# Editing a nanobody against a SnoaL-like domain protein

The target is a SnoaL-like domain-containing protein from Pseudomonadota.

Target sequence: MTLPAPIETYFTAEAPQEGPRFAAAFAPEAIVHDEGKSHRGPAEIEAWWKAAKAKYRHRAEPLEVTEARGKTVVRARVSGHFPGSPAMLTFTFGLSGDRITDLRIGG

Starting nanobody, numbered sequentially: QLQLVESGGGLVQAGGSMRLSCAASGFIRNYRMGWHRQAPGKQRELVAKILFRFTDYDDSVKGRFTISRDNTKNTVYLQMNSLKVEDTAVYYCAARRGSSGDSFDYWGQGTQVTVSS

Predicted starting complex, target first:
Amino acid sequence: MTLPAPIETYFTAEAPQEGPRFAAAFAPEAIVHDEGKSHRGPAEIEAWWKAAKAKYRHRAEPLEVTEARGKTVVRARVSGHFPGSPAMLTFTFGLSGDRITDLRIGG
Amino acid sequence: QLQLVESGGGLVQAGGSMRLSCAASGFIRNYRMGWHRQAPGKQRELVAKILFRFTDYDDSVKGRFTISRDNTKNTVYLQMNSLKVEDTAVYYCAARRGSSGDSFDYWGQGTQVTVSS
Repeated sequence: MTLPAPIETYFTAEAPQEGPRFAAAFAPEAIVHDEGKSHRGPAEIEAWWKAAKAKYRHRAEPLEVTEARGKTVVRARVSGHFPGSPAMLTFTFGLSGDRITDLRIGG
Repeated sequence: QLQLVESGGGLVQAGGSMRLSCAASGFIRNYRMGWHRQAPGKQRELVAKILFRFTDYDDSVKGRFTISRDNTKNTVYLQMNSLKVEDTAVYYCAARRGSSGDSFDYWGQGTQVTVSS
């Protein structure tokens, strides 16, 4: 089993200078739902991602990929500078073509 | 610049086993790593690839070959079992980081595997 290309990009981008590569994985109208907030479009999503990396210095290791209700669901171990690290998080991706249209991150 | 060095190739009888190693000069955690092979007169072909814990194999080697990685040693392995004469080739380790294009960015020099009947 392999990760779909935009999801591979999502999990392999780490350094802040990779922000353009990270953002390119998302559709123009993509929405990310994280920590009770929504981030709309590649520019806001890139900013959210950079801020999260700066704050938490986190790394995610995808452990399982499944398909459910037309979504790609990834369970990943996320470690970083936050209470409860490492945590198992669920990333629920909506895809259209080679782009992420929706992402919901939860516990 | 990531450098890749293969080792472990050689001569083996059909039905035998062999393990190839690929030592990387840097951290490979976030790289897609792959093994390719090129038999005489044939195009280079992907044999196996690994990203994190996810693996994929060419149908001709599925069930016989296993790709694995050790991130602490920055090393990728190809365990080859039930070898066939058709597996004779130069085996190359490769790595890809970028999302644009589908080609691998870094390549080793290759190691010869010869399977004799």

All structures and effects on binding described here come from computational prediction, not from laboratory measurement.

## Charged contacts and CDR2 packing

Trial 1 makes Arg32Tyr + Phe54Trp + Thr55Tyr + Arg97Gly in the binder. Arg32 and Arg97 form salt bridges with target Glu8 and Glu18, Phe54 rests on target Met1, Leu3, Pro62 and Val65, and Thr55 shares a backbone hydrogen bond with target Met1. The combination is predicted to be strongly affinity-reducing. No reliable pose emerges, but removing two salt bridges is a plausible cause.

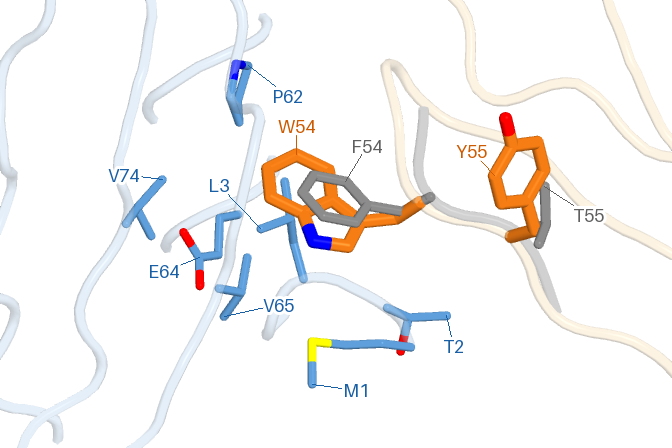
Phe54Trp and Thr55Tyr near target Met1, Leu3 and Val65, with old side chains gray, new ones orange and target residues blue. Only one of the repeated predictions is pictured each time, with dashes for its possible hydrogen bonds; the text follows the consensus of the predictions, so the two can differ.

Trial 2 makes Asn30Glu + Phe52Tyr + Arg97Trp + Ser99Asn. Asn30 hydrogen-bonds to target Glu14, Phe52 lies against target Phe11, Thr12 and Pro62, Arg97 pairs with target Glu18, and Ser99 touches target Thr9. With these edits, the binder is expected to bind far less avidly. Its placement becomes uncertain, perhaps partly because target Glu14 would repel the new glutamate.

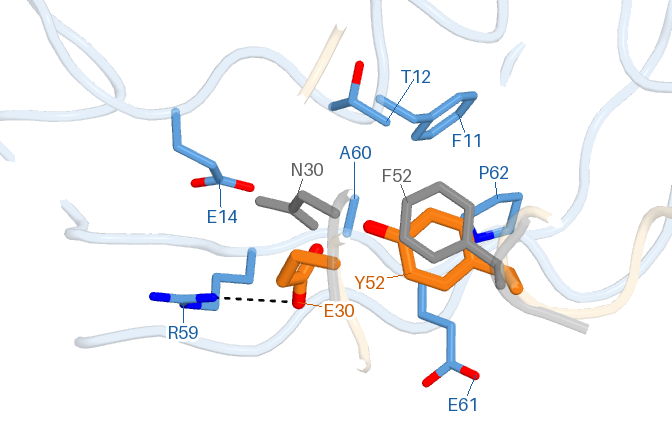
Phe52Tyr and Asn30Glu near target Phe11, Glu14 and Pro62.

Trial 3, Phe54Asn + Ser99Gly, replaces the ring on the target's hydrophobic patch around Leu3 and the serine on target Thr9. Following these edits, predicted binding is greatly reduced. The model settles on no clear complex. A small polar amide probably covers the patch poorly, although neither edit is tested alone.

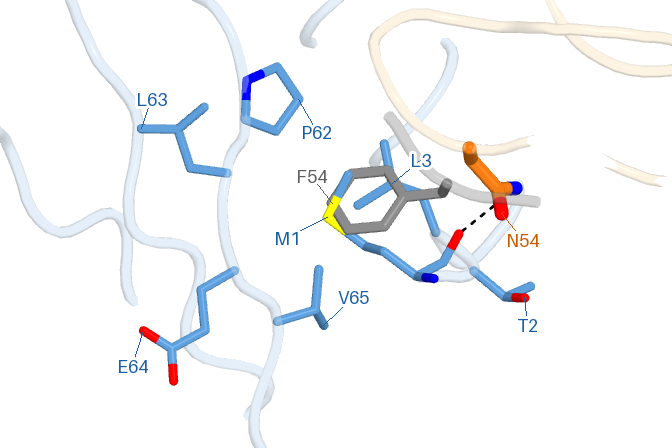
Phe54Asn near target Met1, Leu3 and Val65.

Trial 4, Asn30Tyr + Phe54Asp + Thr55Ala + Ser99Thr, alters residues that touch the target's Glu14, hydrophobic patch, Met1 and Thr9, respectively. This binder is predicted to bind much less tightly, with no dependable pose. Asp54 is a likely contributor, since it brings a negative charge to a nonpolar surface near target Glu64.

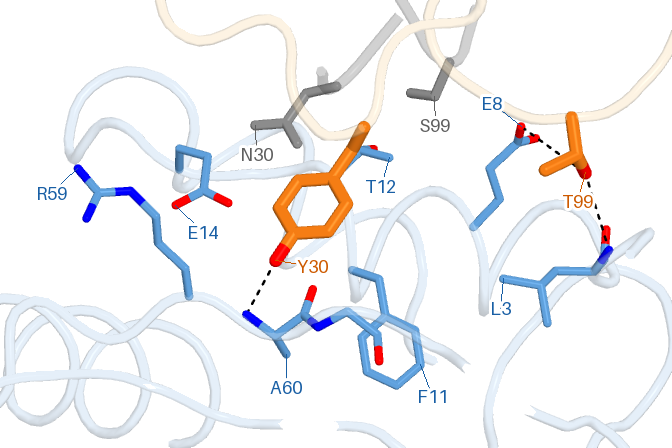
Asn30Tyr and Ser99Thr near target Glu8, Thr12 and Glu14.

Trial 5 makes Leu51Lys + Ser99Asn. Leu51 sits against target Glu8 and Thr12, and Ser99 against target Thr9. The pair is computed to be a strongly affinity-reducing change, so the starting design remains the running best. The binding geometry is unresolved, but burying a lysine may cost more than attraction to target Glu8 repays.

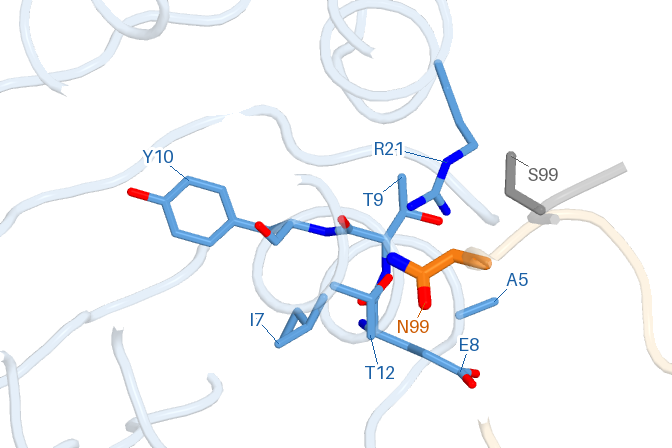
Ser99Asn near target Glu8, Thr9 and Thr12.

## The interface rim

Trial 6, Asp56Ser, replaces an aspartate that leans on target Thr2. With this edit, the binder is expected to bind more avidly, and it becomes the running best. Ser56 makes no lasting contact, and the backbone of Arg97 loses a hydrogen bond to target Arg21. The contacts do not explain the gain, though shedding a negative charge may help against this glutamate-rich site.

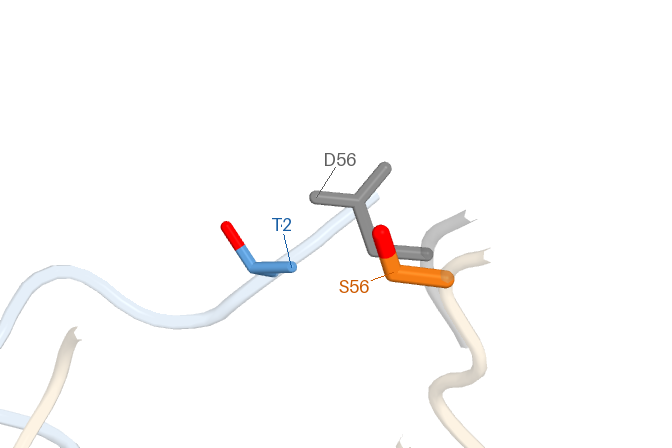
Asp56Ser beside target Thr2.

Trial 7, Phe104Tyr, adds a hydroxyl to a CDR3 ring that has no persistent target contact. Predicted binding is essentially unaltered, and the edit is not kept. Tyr104 also stays clear of the target, which probably explains the lack of effect.

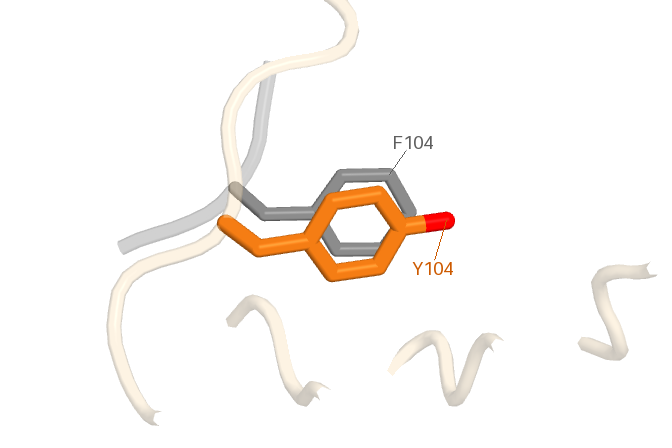
Phe104Tyr, with no target residue close enough to draw.

## The hydrophobic patch and the target helix

Trial 8 makes Leu51Tyr + Ser99Arg. In the running best, Leu51 meets Glu8 and Thr12 on the target helix, while Ser99 only grazes that glutamate. This binder is predicted to bind far less tightly. It cannot be placed reliably, and two larger side chains may crowd the helix.

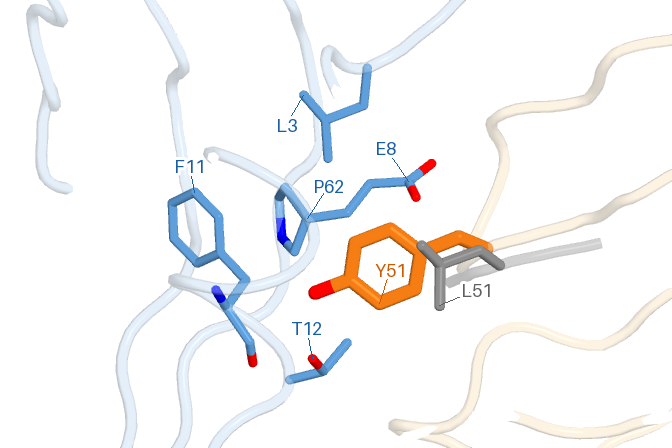
Leu51Tyr near target Glu8, Phe11 and Thr12.

Trial 9 makes Arg53Ala + Phe54Leu + Arg96Val + Ser99Gly. Arg53 touches target Leu63, Phe54 covers the hydrophobic patch, Arg96 has no stable target partner, and Ser99 brushes target Glu8. The set is predicted to be affinity-enhancing, and all four edits join the running best.

Ala53 retains the contact with target Leu63, and Leu54 meets target Met1, Leu3, Leu63 and Glu64. The backbones of Gly98 and Gly99 gain hydrogen bonds to target Thr12 and Glu8, respectively. Leucine preserves nonpolar packing, and glycine may let CDR3 settle closer to the helix, but no single edit can be credited. Because Ser99Gly also occurs in trial 3, Phe54Asn looks the likelier cause of that loss.

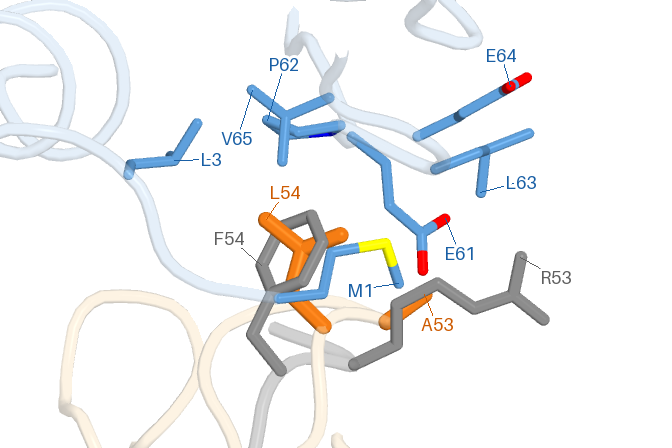
Phe54Leu and Arg53Ala near target Leu3, Leu63 and Glu64.

Trial 10 makes Leu51Phe + Ala53Ser + Leu54Phe + Gly99Ser. Leu51 and Gly99 both contact target Glu8, while Ala53 and Leu54 occupy the patch. With these edits, the modelled binder binds less avidly. Phe51 and Phe54 reach more of the target, but Phe52 loses target Phe11 and Thr12, and Ser99 does not keep the hydrogen bond to target Glu8. The added rings may push Phe52 off the helix.

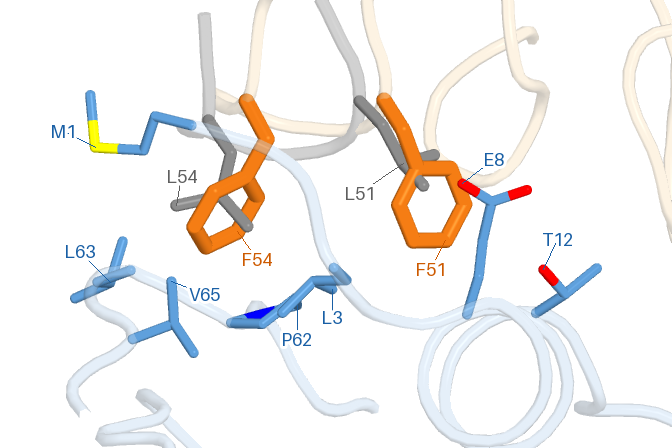
Leu54Phe and Leu51Phe near target Leu3, Glu8 and Pro62.

Trial 11 makes Arg29Gly + Asn30Leu + Leu51Arg + Thr55Ser. Arg29 forms a salt bridge with target Glu14 and a hydrogen bond to the target's Ala60 backbone. Asn30 hydrogen-bonds to target Thr12 and Glu14, Leu51 touches target Glu8, and Thr55 skims target Met1. Following these edits, computed binding is sharply reduced. No trustworthy pose remains, plausibly because CDR1 loses its polar anchors while position 51 gains a charge.

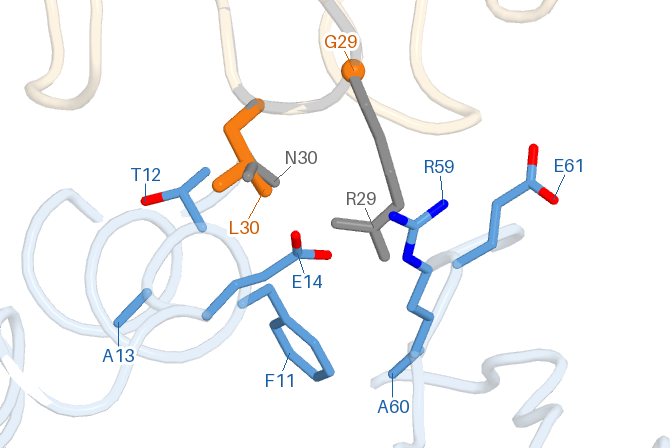
Asn30Leu and Arg29Gly near target Glu14, Arg59 and Ala60.

## CDR3 and the neighboring loops

Trial 12, Ser103Asn + Phe104Tyr, changes two residues without sustained target contacts. This binder is predicted to bind more tightly and becomes the running best. Neither new residue engages the target, but Leu51 regains its packing against target Thr12, suggesting an indirect effect through loop shape. Phe104Tyr alone is neutral in an earlier background, so the gain may depend on Asn103 or on the combination.

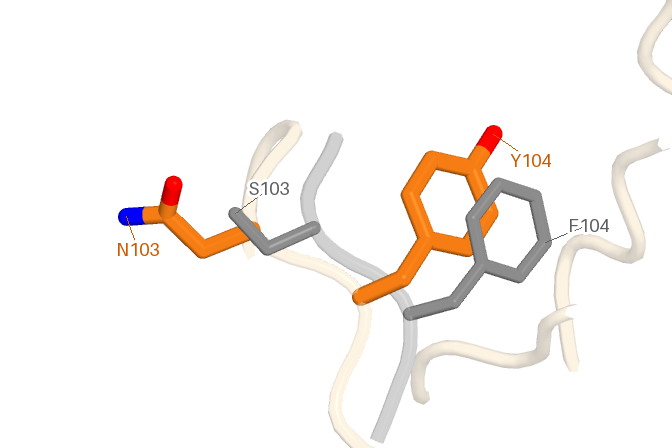
Ser103Asn and Phe104Tyr, with no target residue close enough to draw.

Trial 13 makes Arg32Asn + Gly98Thr. Arg32 pairs with target Glu8, and the Gly98 backbone hydrogen-bonds to target Thr12 and Arg21. The change is modelled as strongly affinity-reducing. Asn32 offers only a hydrogen bond in place of the salt bridge, and Thr98 rests on target Arg21 without either backbone bond. Both losses probably contribute.

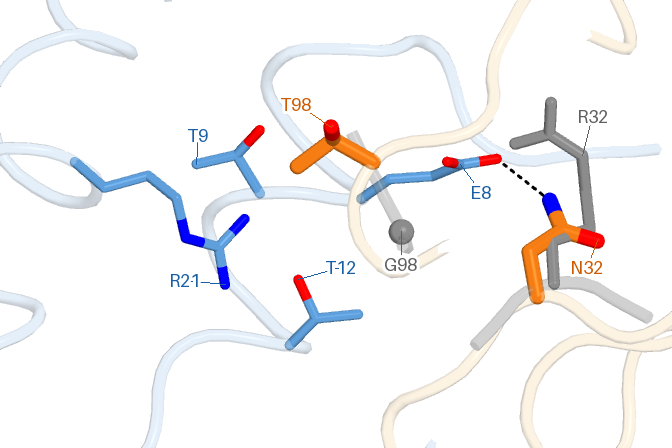
Gly98Thr and Arg32Asn near target Glu8, Thr12 and Arg21.

Trial 14 makes Phe52Tyr + Ala53Leu + Thr55Pro + Gly98Ala. Phe52 spans target Phe11, Thr12 and Pro62, Ala53 touches target Leu63, Thr55 grazes target Met1, and Gly98 bonds to target Thr12 and Arg21. With these edits, the binder is expected to bind far less avidly. CDR2 gains hydrogen bonds to the target backbone, but Ala98 loses the glycine's bonds and Arg29 loses its bond to target Ala60. As in trial 13, a side chain at position 98 may obstruct close approach.

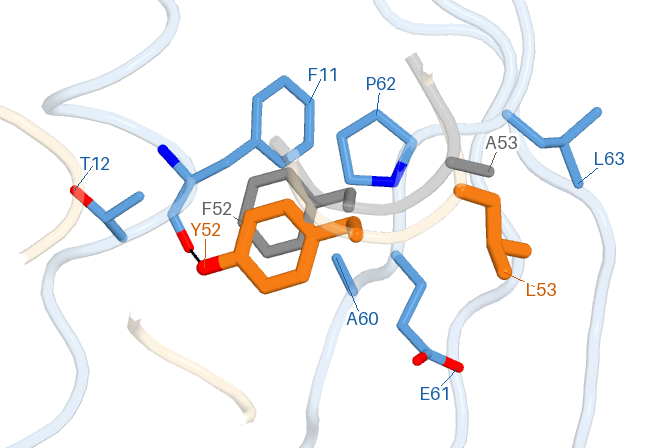
Phe52Tyr and Ala53Leu near target Phe11, Pro62 and Leu63.

Trial 15, Gly99Tyr, replaces the glycine whose backbone bonds to target Glu8. Following this edit, predicted binding is reduced. Tyr99 reaches target Ala5, but the backbone hydrogen bonds at positions 98 and 99 disappear. This single edit suggests that a bulky ring holds the loop away from the helix and that its packing does not compensate.

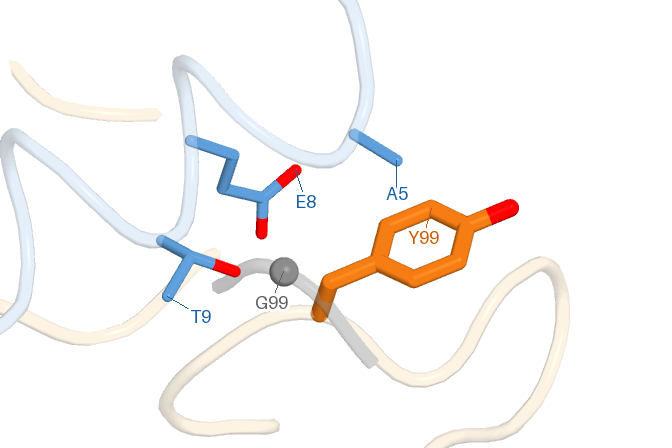
Gly99Tyr near target Ala5, Glu8 and Thr9.

Trial 16, Ala53Arg + Leu54Phe + Gly99Ser + Tyr104Phe, restores four starting residues. Ala53 and Leu54 lie on the patch, Gly99 bonds to target Glu8, and Tyr104 has no regular target contact. This binder is predicted to bind much less tightly than the running best. The patch stays covered, and Ser99 hydrogen-bonds to target Glu8 and Thr9, but Gly98 loses its bond to target Thr12. These modest shifts do not fully explain so large a drop.

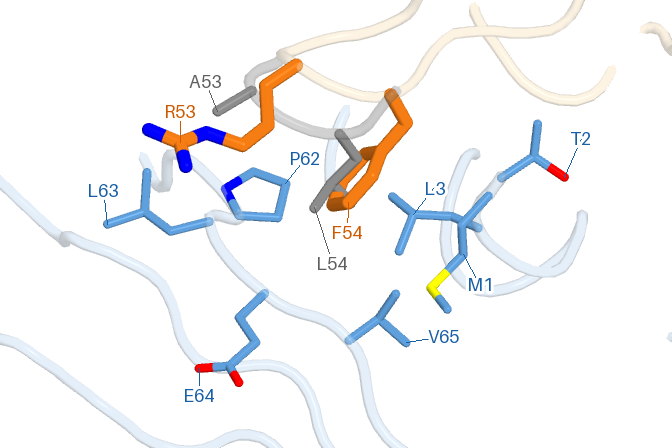
Leu54Phe and Ala53Arg near target Leu3, Leu63 and Val65.

## The whole interface

The best design comes from trial 12 and carries Arg53Ala + Phe54Leu + Asp56Ser + Arg96Val + Ser99Gly + Ser103Asn + Phe104Tyr. It is predicted to bind far better than the starting nanobody, with a confidently modelled interface.

Final sequence: QLQLVESGGGLVQAGGSMRLSCAASGFIRNYRMGWHRQAPGKQRELVAKILFALTSYDDSVKGRFTISRDNTKNTVYLQMNSLKVEDTAVYYCAAVRGGSGDNYDYWGQGTQVTVSS

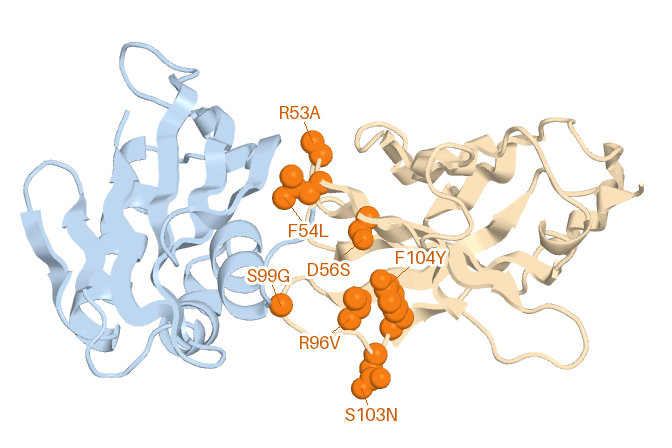
The final complex, with the target pale blue, the binder pale orange and side chains that differ from the start as orange spheres.

The predictions favor a nonpolar CDR2 flanked by charged anchors. Binder Arg29, Arg32 and Arg97 pair with target Glu14, Glu8 and Glu18. Asn30, Leu51 and Phe52 gather around target Thr12, while the small Ala53 and aliphatic Leu54 fit the patch around target Leu3, Leu63 and Val65. Glycines at 98 and 99 appear to let the CDR3 backbone hydrogen-bond to the target's helices. Ser56 and the Asn103 and Tyr104 pair are favored without direct contacts.

The predictions disfavor removing the anchoring arginines, placing charged or aromatic residues at 51, making 54 polar, and adding bulk at 98 or 99. Of these cautions, only the one against tyrosine at 99 rests on an isolated edit; the others are inferred from combinations.